# Reading the interface between a minibinder and TusB

The surface that this binder covers combines helices, β-strands and loops, with hydrophobic side chains lying alongside acidic ones. It belongs to TusB, a sulfurtransferase complex subunit from Gammaproteobacteria.

Target sequence: MQLHILNSSASLSRCQSSISDTDSIILIEDAVVLSTSILQKVSASIAVFALNDDLARRGINPPDRIKALSFSEFVDLCADHTQCLSW

Starting minibinder, 94 residues: SNAYLRATYESRNIDVTIYFVRKDRPGGPPLYSFLFMIRDKREGGDPAYLKKSTVPIASDDLDEIRRKLRASFSDFPEDVEDIYEIVLELIRAQ

A model of the two together, with the target as the first chain:
């Protein structure tokens, strides 16, 4: 079970073939713009998170399914996964 | 109470993004938490992803932080002390 860290609008296309249905995704930095489209592109089993500071800085309200995390929660999320990959 | 900072380190060998959080605790010293996102430029550096999952470092003990940092960046002996100096600057900025 891996955590995929996306930090740009192009990150999803780079990792999409590598995502397993048991993996999680977090959107940080510019990738938070994907919050409006990513749920249509990934399996419903995949947990999707976004960093709250990056959302707020860009004025984005994510869908209810995307959980907005504080940075402390982001660090804890990374520690809960055996591997984290940044794309 | 809690603080958040981000820093970068760049060399010919490596790009590192450092995420830092100070977590205040009741009745104790703060915890310093670091997450390192690493791009190894010696292997082309593309795509930018963590080859080695960064186990977050969370500690109130500077010697433990330095030891874990040296272990995490053992493949980059030319860079590790410079990265540690940035870590100290982040701690002192709080």
């Amino acid at each position: 079970m891996q955590l995929h860290i996306l930090n740009s609008s192009a990150s999803l296309s780079r990792c999409q073939s590598s995502i397993s249905d048991t993996d999680s995704i977090i959107l940080i930095e510019d990738a938070v713009v994907l919050s409006t489209s990513i749920l249509q592109k990934v399996s419903a089993s995949i947990a999707v998170f976004a960093l709250n500071d990056d959302l707020a800085r860009r004025g984005i309200n994510p869908p209810d399914r995307i959980k907005a995390l504080s940075f402390s929660e982001f660090v804890d999320l990374c520690a809960d996964h055996t591997q984290c990959l940044s794309w | 109470s809690n603080a958040y900072l981000r820093a970068t380190y760049e060399s010919r060998n490596i790009d590192v993004t450092i995420y830092f959080v100070r977590k205040d605790r009741p009745g104790g010293p703060p915890l310093y938490s670091f997450l390192f996102m690493i791009r190894d430029k010696r292997e082309g550096g593309d795509p930018a992803y963590l080859k080695k999952s960064t186990v977050p470092i969370a500690s109130d003990d500077l010697d433990e932080i330095r030891r874990k940092l040296r272990a995490s960046f053992s493949d980059f002996p030319e860079d590790v002390e410079d990265i540690y100096e940035i870590v100290l600057e982040l701690i002192r900025a709080q």

Every structure and binding outcome here is computed rather than measured. Each variant makes one substitution in the binder and is compared with its parent, the best design up to that point.

## 1. Histidine in place of Arg6

Does histidine in place of Arg6, on the binder's first strand, help, hurt or make no difference?

Result: It is predicted to make little difference, and the parent stays. Neither design settles into a reliable position on TusB, so there are no trustworthy contacts to compare.

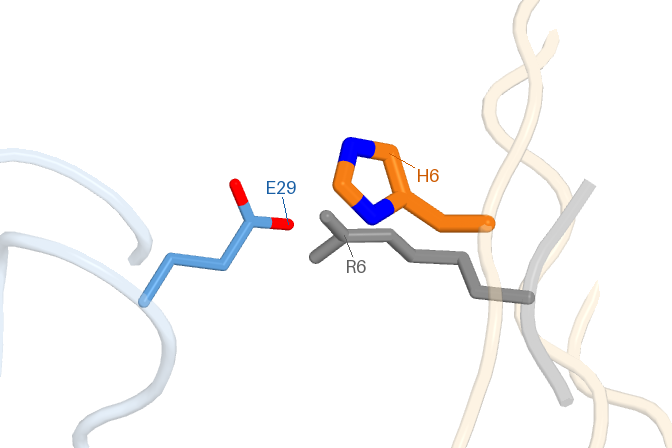
Histidine (orange) in place of binder Arg6 (gray), with target Glu29 in blue. In every panel, a dashed line is a polar contact in that particular model; the description keeps to bonds found in a majority of the models.

## 2. Proline in place of Lys51

How does proline in place of Lys51, in a binder loop, affect complex formation?

Result: Complex formation is predicted to be strongly favoured, and this variant becomes the parent. The binder now has a well-defined placement, with Pro51 resting against target Leu85 and Trp87. Proline's compact, nonpolar ring plausibly suits these neighbours better than a flexible, charged lysine, and it may also stiffen the loop leading into the fourth strand.

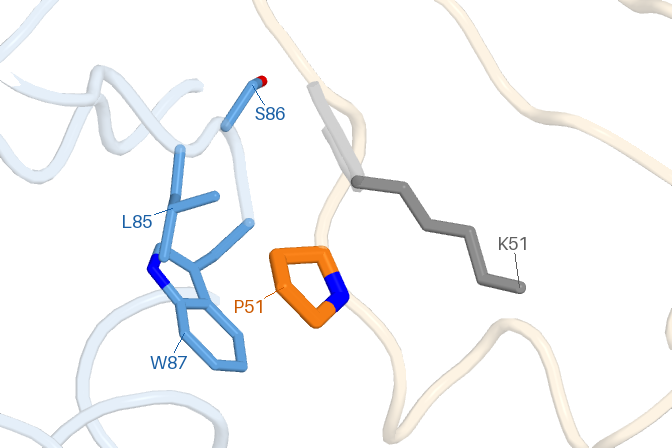
Proline in place of Lys51, with target Leu85, Ser86 and Trp87 and the old binder laid onto the new pose.

## 3. Tyrosine in place of Pro56

Does the binder gain or lose affinity with tyrosine in place of Pro56, on its fourth strand?

Result: It loses a great deal of predicted affinity, so Pro56 stays. Proline lies against target Cys78 and Ala79, whereas tyrosine meets target Val75. Binder Thr54 also loses target Ile5, although binder Lys52 gains packing against target Ser86. The large ring seems unable to reproduce proline's fit against this helix.

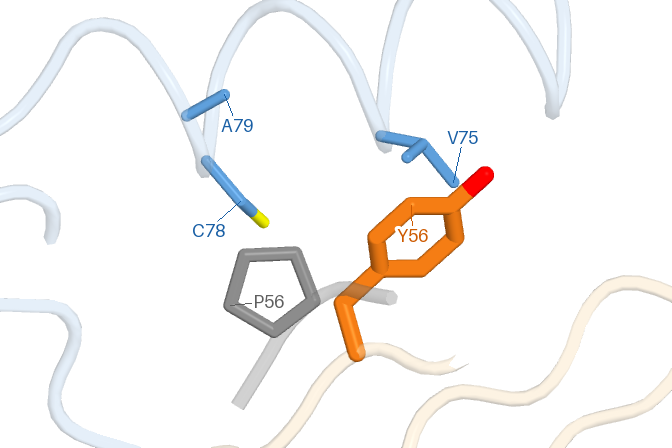
Tyrosine in place of Pro56, with target Val75, Cys78 and Ala79.

## 4. Lysine in place of Leu35

Is binding tighter or looser with lysine in place of Leu35, on the third strand?

Result: Predicted binding is much looser, and leucine is kept. Leu35 sits among target Phe71, Phe74, Val75 and Cys78; with lysine, the binder no longer docks convincingly. Burying a charge in this hydrophobic patch is probably too costly, since lysine must shed water without finding an acidic partner.

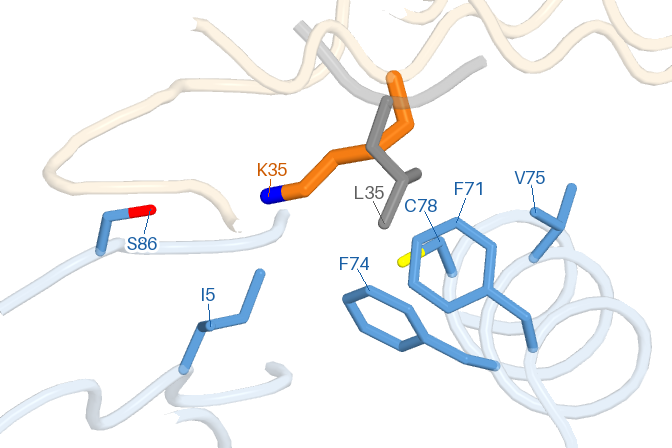
Lysine in place of Leu35, with target Ile5, Phe71, Phe74, Val75, Cys78 and Ser86.

## 5. Tyrosine in place of Arg6

Is the variant with tyrosine in place of Arg6 predicted to be the better binder?

Result: No, it is predicted to be worse and is set aside. In the parent, Arg6 forms a salt bridge with target Glu29, while tyrosine finds no lasting partner. Packing also disappears between binder Tyr4 and target Asp54, and between binder Tyr19 and target Ile28. The cost may come from this wider loosening.

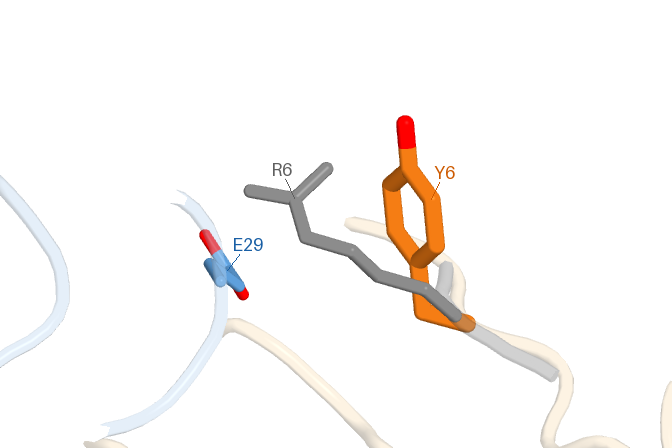
Tyrosine in place of Arg6, with target Glu29.

## 6. Asparagine in place of Val21

What binding outcome should we expect from asparagine in place of Val21, on the second strand?

Result: Binding is expected to improve greatly, and Asn21 is carried forward. Both side chains lie against target Phe71, and binder Leu35 loses its contact with that ring. A polar amide might suit a partly exposed position better than valine, but the contacts do not explain the gain.

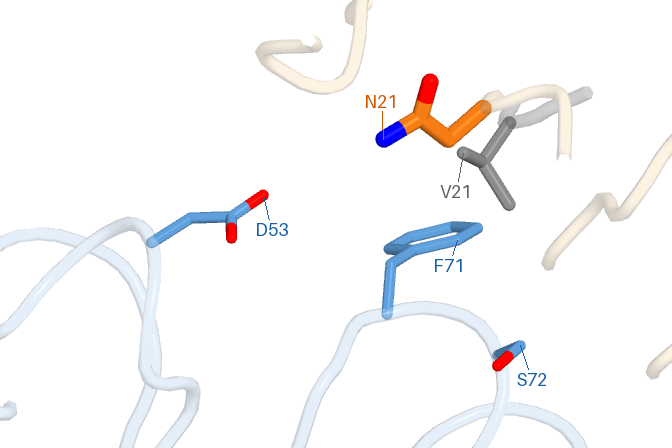
Asparagine in place of Val21, with target Asp53, Phe71 and Ser72.

## 7. Valine in place of Tyr4

How would you rate valine in place of Tyr4, in the loop before the first strand: helpful, harmful or neutral?

Result: It is predicted to harm binding, so Tyr4 remains. Tyrosine spans target Leu51, Asp53, Asp54 and Phe71 and hydrogen-bonds to Asp54. Valine keeps only Phe71, presumably because it lacks both the reach and the hydroxyl. Binder Leu35 regains target Phe71, but binder Tyr19 loses target Ile28.

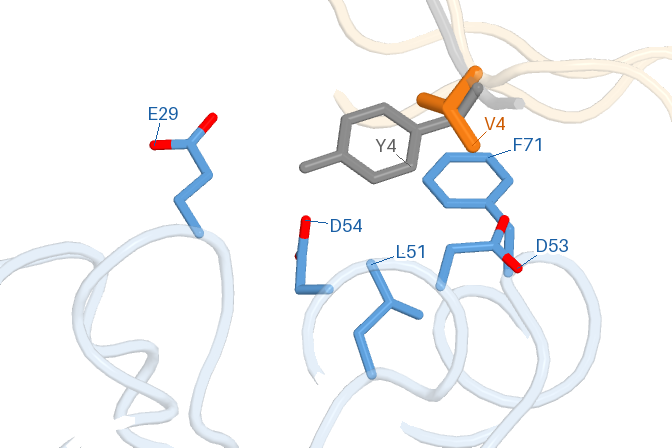
Valine in place of Tyr4, with target Glu29, Leu51, Asp53, Asp54 and Phe71.

## 8. Glycine in place of Ala58

What does glycine in place of Ala58, on the fourth strand, do to complex formation?

Result: Complex formation is predicted to be disfavoured, and alanine stays. Ala58 only grazes target Val75, and glycine gives up even that, while binder Leu35 picks up target Phe71. So faint a contact may matter less than glycine's flexibility, which tends to destabilize β-strands.

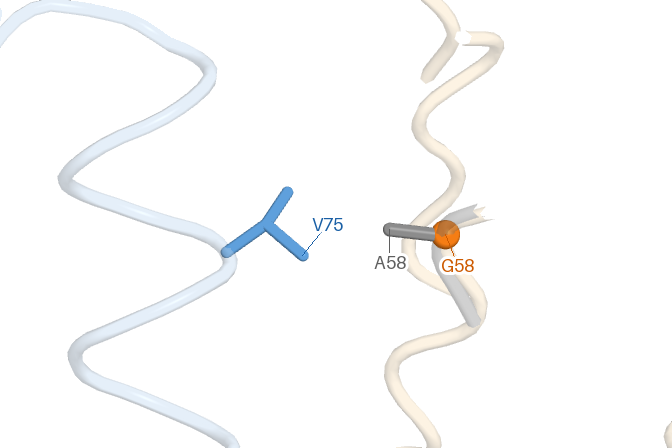
Glycine in place of Ala58, with target Val75.

## 9. Asparagine in place of Pro56

Can you tell whether asparagine in place of Pro56 gains or loses affinity relative to the parent?

Result: Modelled affinity falls sharply, and proline is retained. Its close fit against target Cys78 and Ala79 gives way to glancing contacts with those residues and Val75. Binder Ser33, Leu35 and Thr54 lose their packing against target Phe71, Val75 and Ile5, respectively. This suggests that the rigid proline helps seat the surrounding sheet.

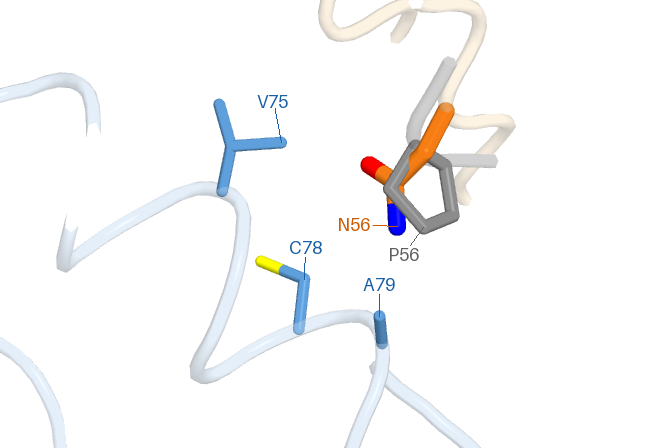
Asparagine in place of Pro56, with target Val75, Cys78 and Ala79.

## 10. Leucine in place of Phe34

Tighter or looser binding with leucine in place of Phe34, on the third strand?

Result: Neither, really, according to the prediction, so the parent is unchanged. Phenylalanine brushes target Val75, and leucine brushes target Phe71 and Val75. Neither engages closely, which may be why the exchange is tolerated.

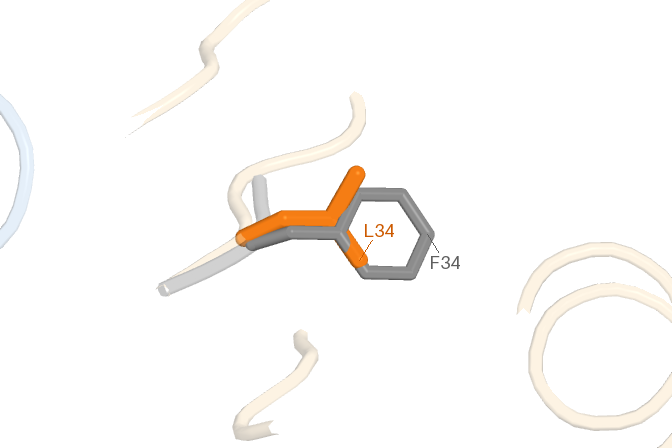
Leucine in place of Phe34, with no target residue near enough to be drawn.

## 11. Methionine in place of Arg6

Does methionine in place of Arg6 make a better predicted binder?

Result: No, the two are predicted to be comparable, and Arg6 stays. Methionine cannot form the salt bridge with target Glu29, but it still lies against that residue. A long, flexible side chain that maintains contact apparently serves about as well without a positive charge.

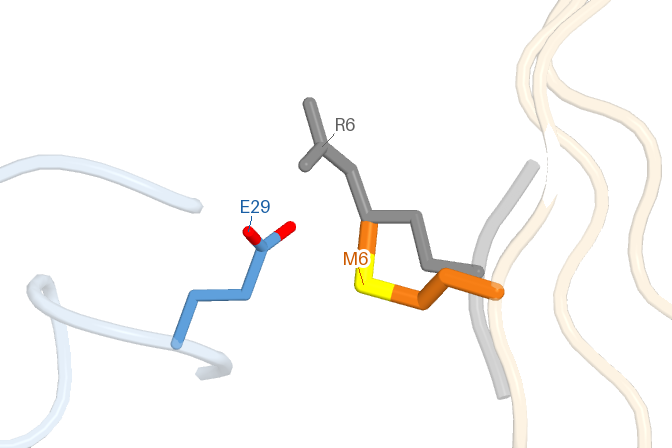
Methionine in place of Arg6, with target Glu29.

## 12. Valine in place of Thr54

How should valine in place of Thr54, on the fourth strand, compare with the parent?

Result: Predicted binding improves, and this variant becomes the parent. Threonine contacts target Ile5 and Cys84 and shares a backbone hydrogen bond with Cys84. Valine loses that bond but keeps the packing and extends it to target Leu85. Exchanging a hydroxyl for a methyl preserves the strand-friendly branched shape and probably suits the nonpolar surroundings.

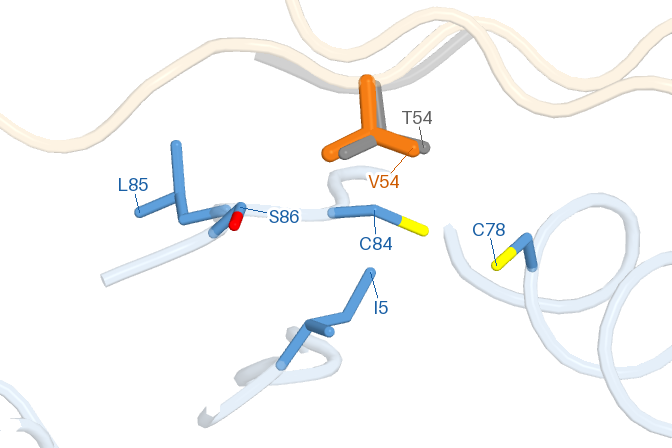
Valine in place of Thr54, with target Ile5, Cys78, Cys84, Leu85 and Ser86.

## 13. Glutamate in place of Arg6

Does glutamate in place of Arg6 help, hurt or leave binding alone?

Result: It is predicted to hurt badly, and arginine is kept. The salt bridge with target Glu29 disappears, glutamate makes no stable contact, and the binder adopts a different pose. Repulsion between the negative charges is a likely cause, given that neutral methionine is tolerated.

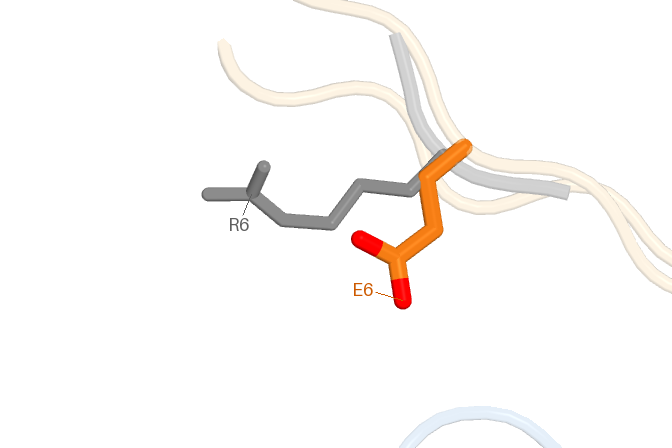
Glutamate in place of Arg6, with the old binder laid onto the new pose and no target residue near enough to be drawn.

## 14. Phenylalanine in place of Tyr4

What do you predict for complex formation with phenylalanine in place of Tyr4?

Result: It is predicted to be strongly disfavoured, so tyrosine stays. The ring still meets target Leu51 and Phe71 but loses Asp53 and Asp54, including the hydrogen bond. Binder Tyr19 loses target Ile28, while binder Leu35 gains target Phe71 and binder Val54 gains a backbone hydrogen bond with target Cys84. Only the hydroxyl has been removed, which points to it as an anchor at the acidic patch.

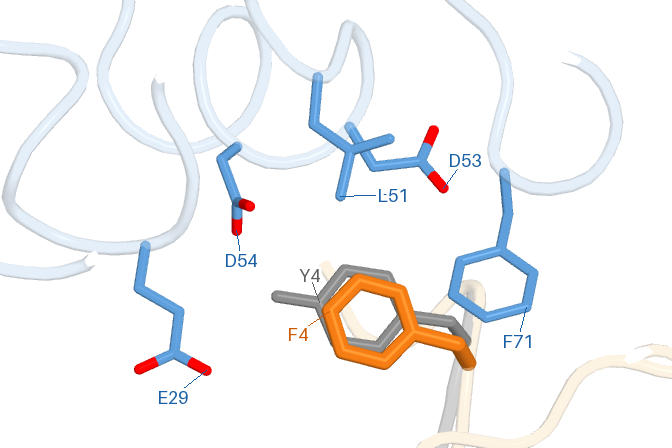
Phenylalanine in place of Tyr4, with target Glu29, Leu51, Asp53, Asp54 and Phe71.

## 15. Isoleucine in place of Lys52

Is affinity gained or lost with isoleucine in place of Lys52, on the fourth strand?

Result: Computed affinity drops steeply, and Lys52 remains. Its backbone hydrogen bond with target Ser86 vanishes, isoleucine holds no steady contact, and the binder shifts. Binder Tyr4 loses target Leu51, Asp53 and the hydrogen bond to Asp54. Binder Tyr19 now meets target Phe74, and binder Arg6 meets target Phe71 but nears the like charge of target Arg57.

Isoleucine has the same backbone groups as lysine, so the effect is probably indirect, with the branched side chain altering how the strand sits.

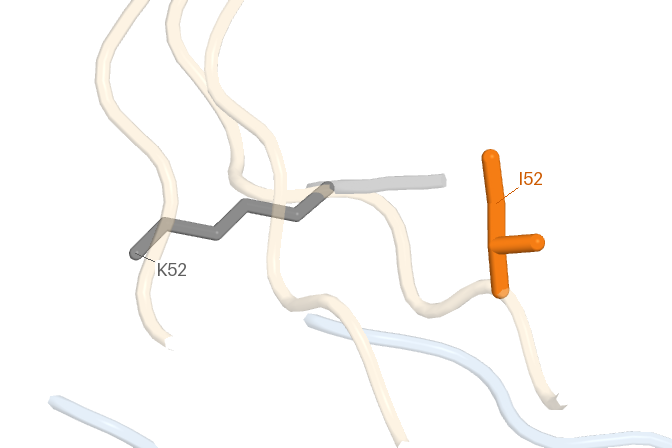
Isoleucine in place of Lys52, with the old binder laid onto the new pose and no target residue close enough to show.

## 16. Isoleucine in place of Leu35

Does isoleucine in place of Leu35 tighten or loosen binding?

Result: Predicted binding is about the same, and the parent stands. Both side chains nestle against target Phe74, Val75 and Cys78. Taken with the lysine variant, this suggests that hydrophobic character matters more here than where the side chain branches.

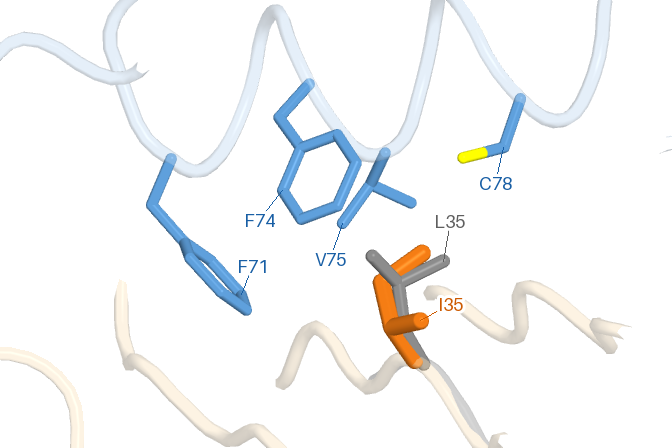
Isoleucine in place of Leu35, with target Phe71, Phe74, Val75 and Cys78.

## 17. Methionine in place of Tyr4

Is the binder predicted to be better with methionine in place of Tyr4?

Result: No, it is predicted to be worse, and tyrosine is retained. Methionine keeps target Phe71 but loses Leu51, Asp53 and Asp54, along with the hydrogen bond. Contacts elsewhere change as they do with phenylalanine. The missing hydroxyl plausibly hurts valine, phenylalanine and methionine alike, though the contacts do not explain why phenylalanine costs the most.

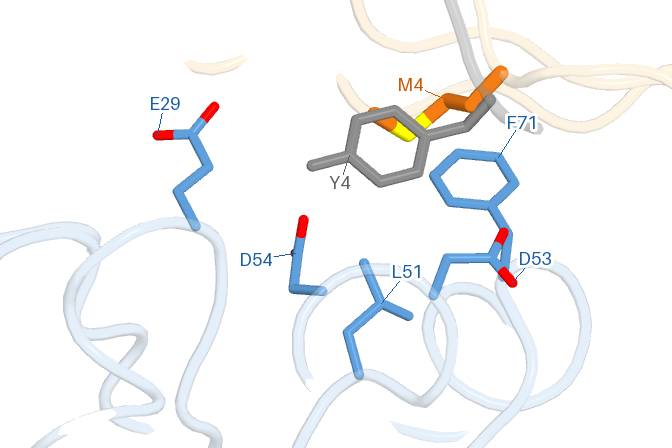
Methionine in place of Tyr4, with target Glu29, Leu51, Asp53, Asp54 and Phe71.

## What TusB wants from a binder

The best design overall carries proline in place of Lys51, asparagine in place of Val21 and valine in place of Thr54. It is predicted to bind far better than the starting design, through a confidently modelled interface.

Final sequence: SNAYLRATYESRNIDVTIYFNRKDRPGGPPLYSFLFMIRDKREGGDPAYLPKSVVPIASDDLDEIRRKLRASFSDFPEDVEDIYEIVLELIRAQ

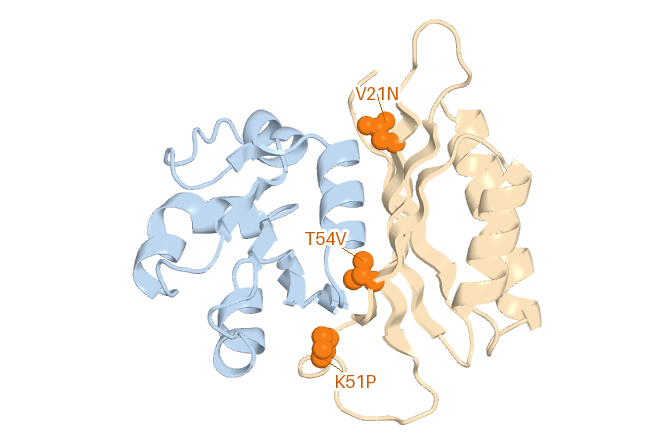
The final complex, with the target pale blue, the binder pale orange and the side chains that differ from the start as orange spheres.

The predictions favor a sheet that presents nonpolar side chains to the target's hydrophobic surface. Leucine or isoleucine at binder position 35 covers target Phe74, Val75 and Cys78, while proline at 56 fits target Cys78 and Ala79. Valine at 54 meets target Ile5, Cys84 and Leu85, and proline at 51 meets target Leu85 and Trp87. Between them, binder Lys52 pairs its backbone with target Ser86.

At the acidic residues, the predictions favor tyrosine at binder position 4, hydrogen-bonded to target Asp54, and arginine or methionine at 6, reaching target Glu29. Binder Tyr19 also hydrogen-bonds to that glutamate, although no variant tests its importance. Beside target Phe71, asparagine is strongly preferred to valine at binder position 21, for reasons that remain unclear.

The same predictions advise against lysine at binder position 35, glutamate or tyrosine at 6, isoleucine at 52 and glycine at 58, and against giving up either the hydroxyl of Tyr4 or the compact ring of Pro56.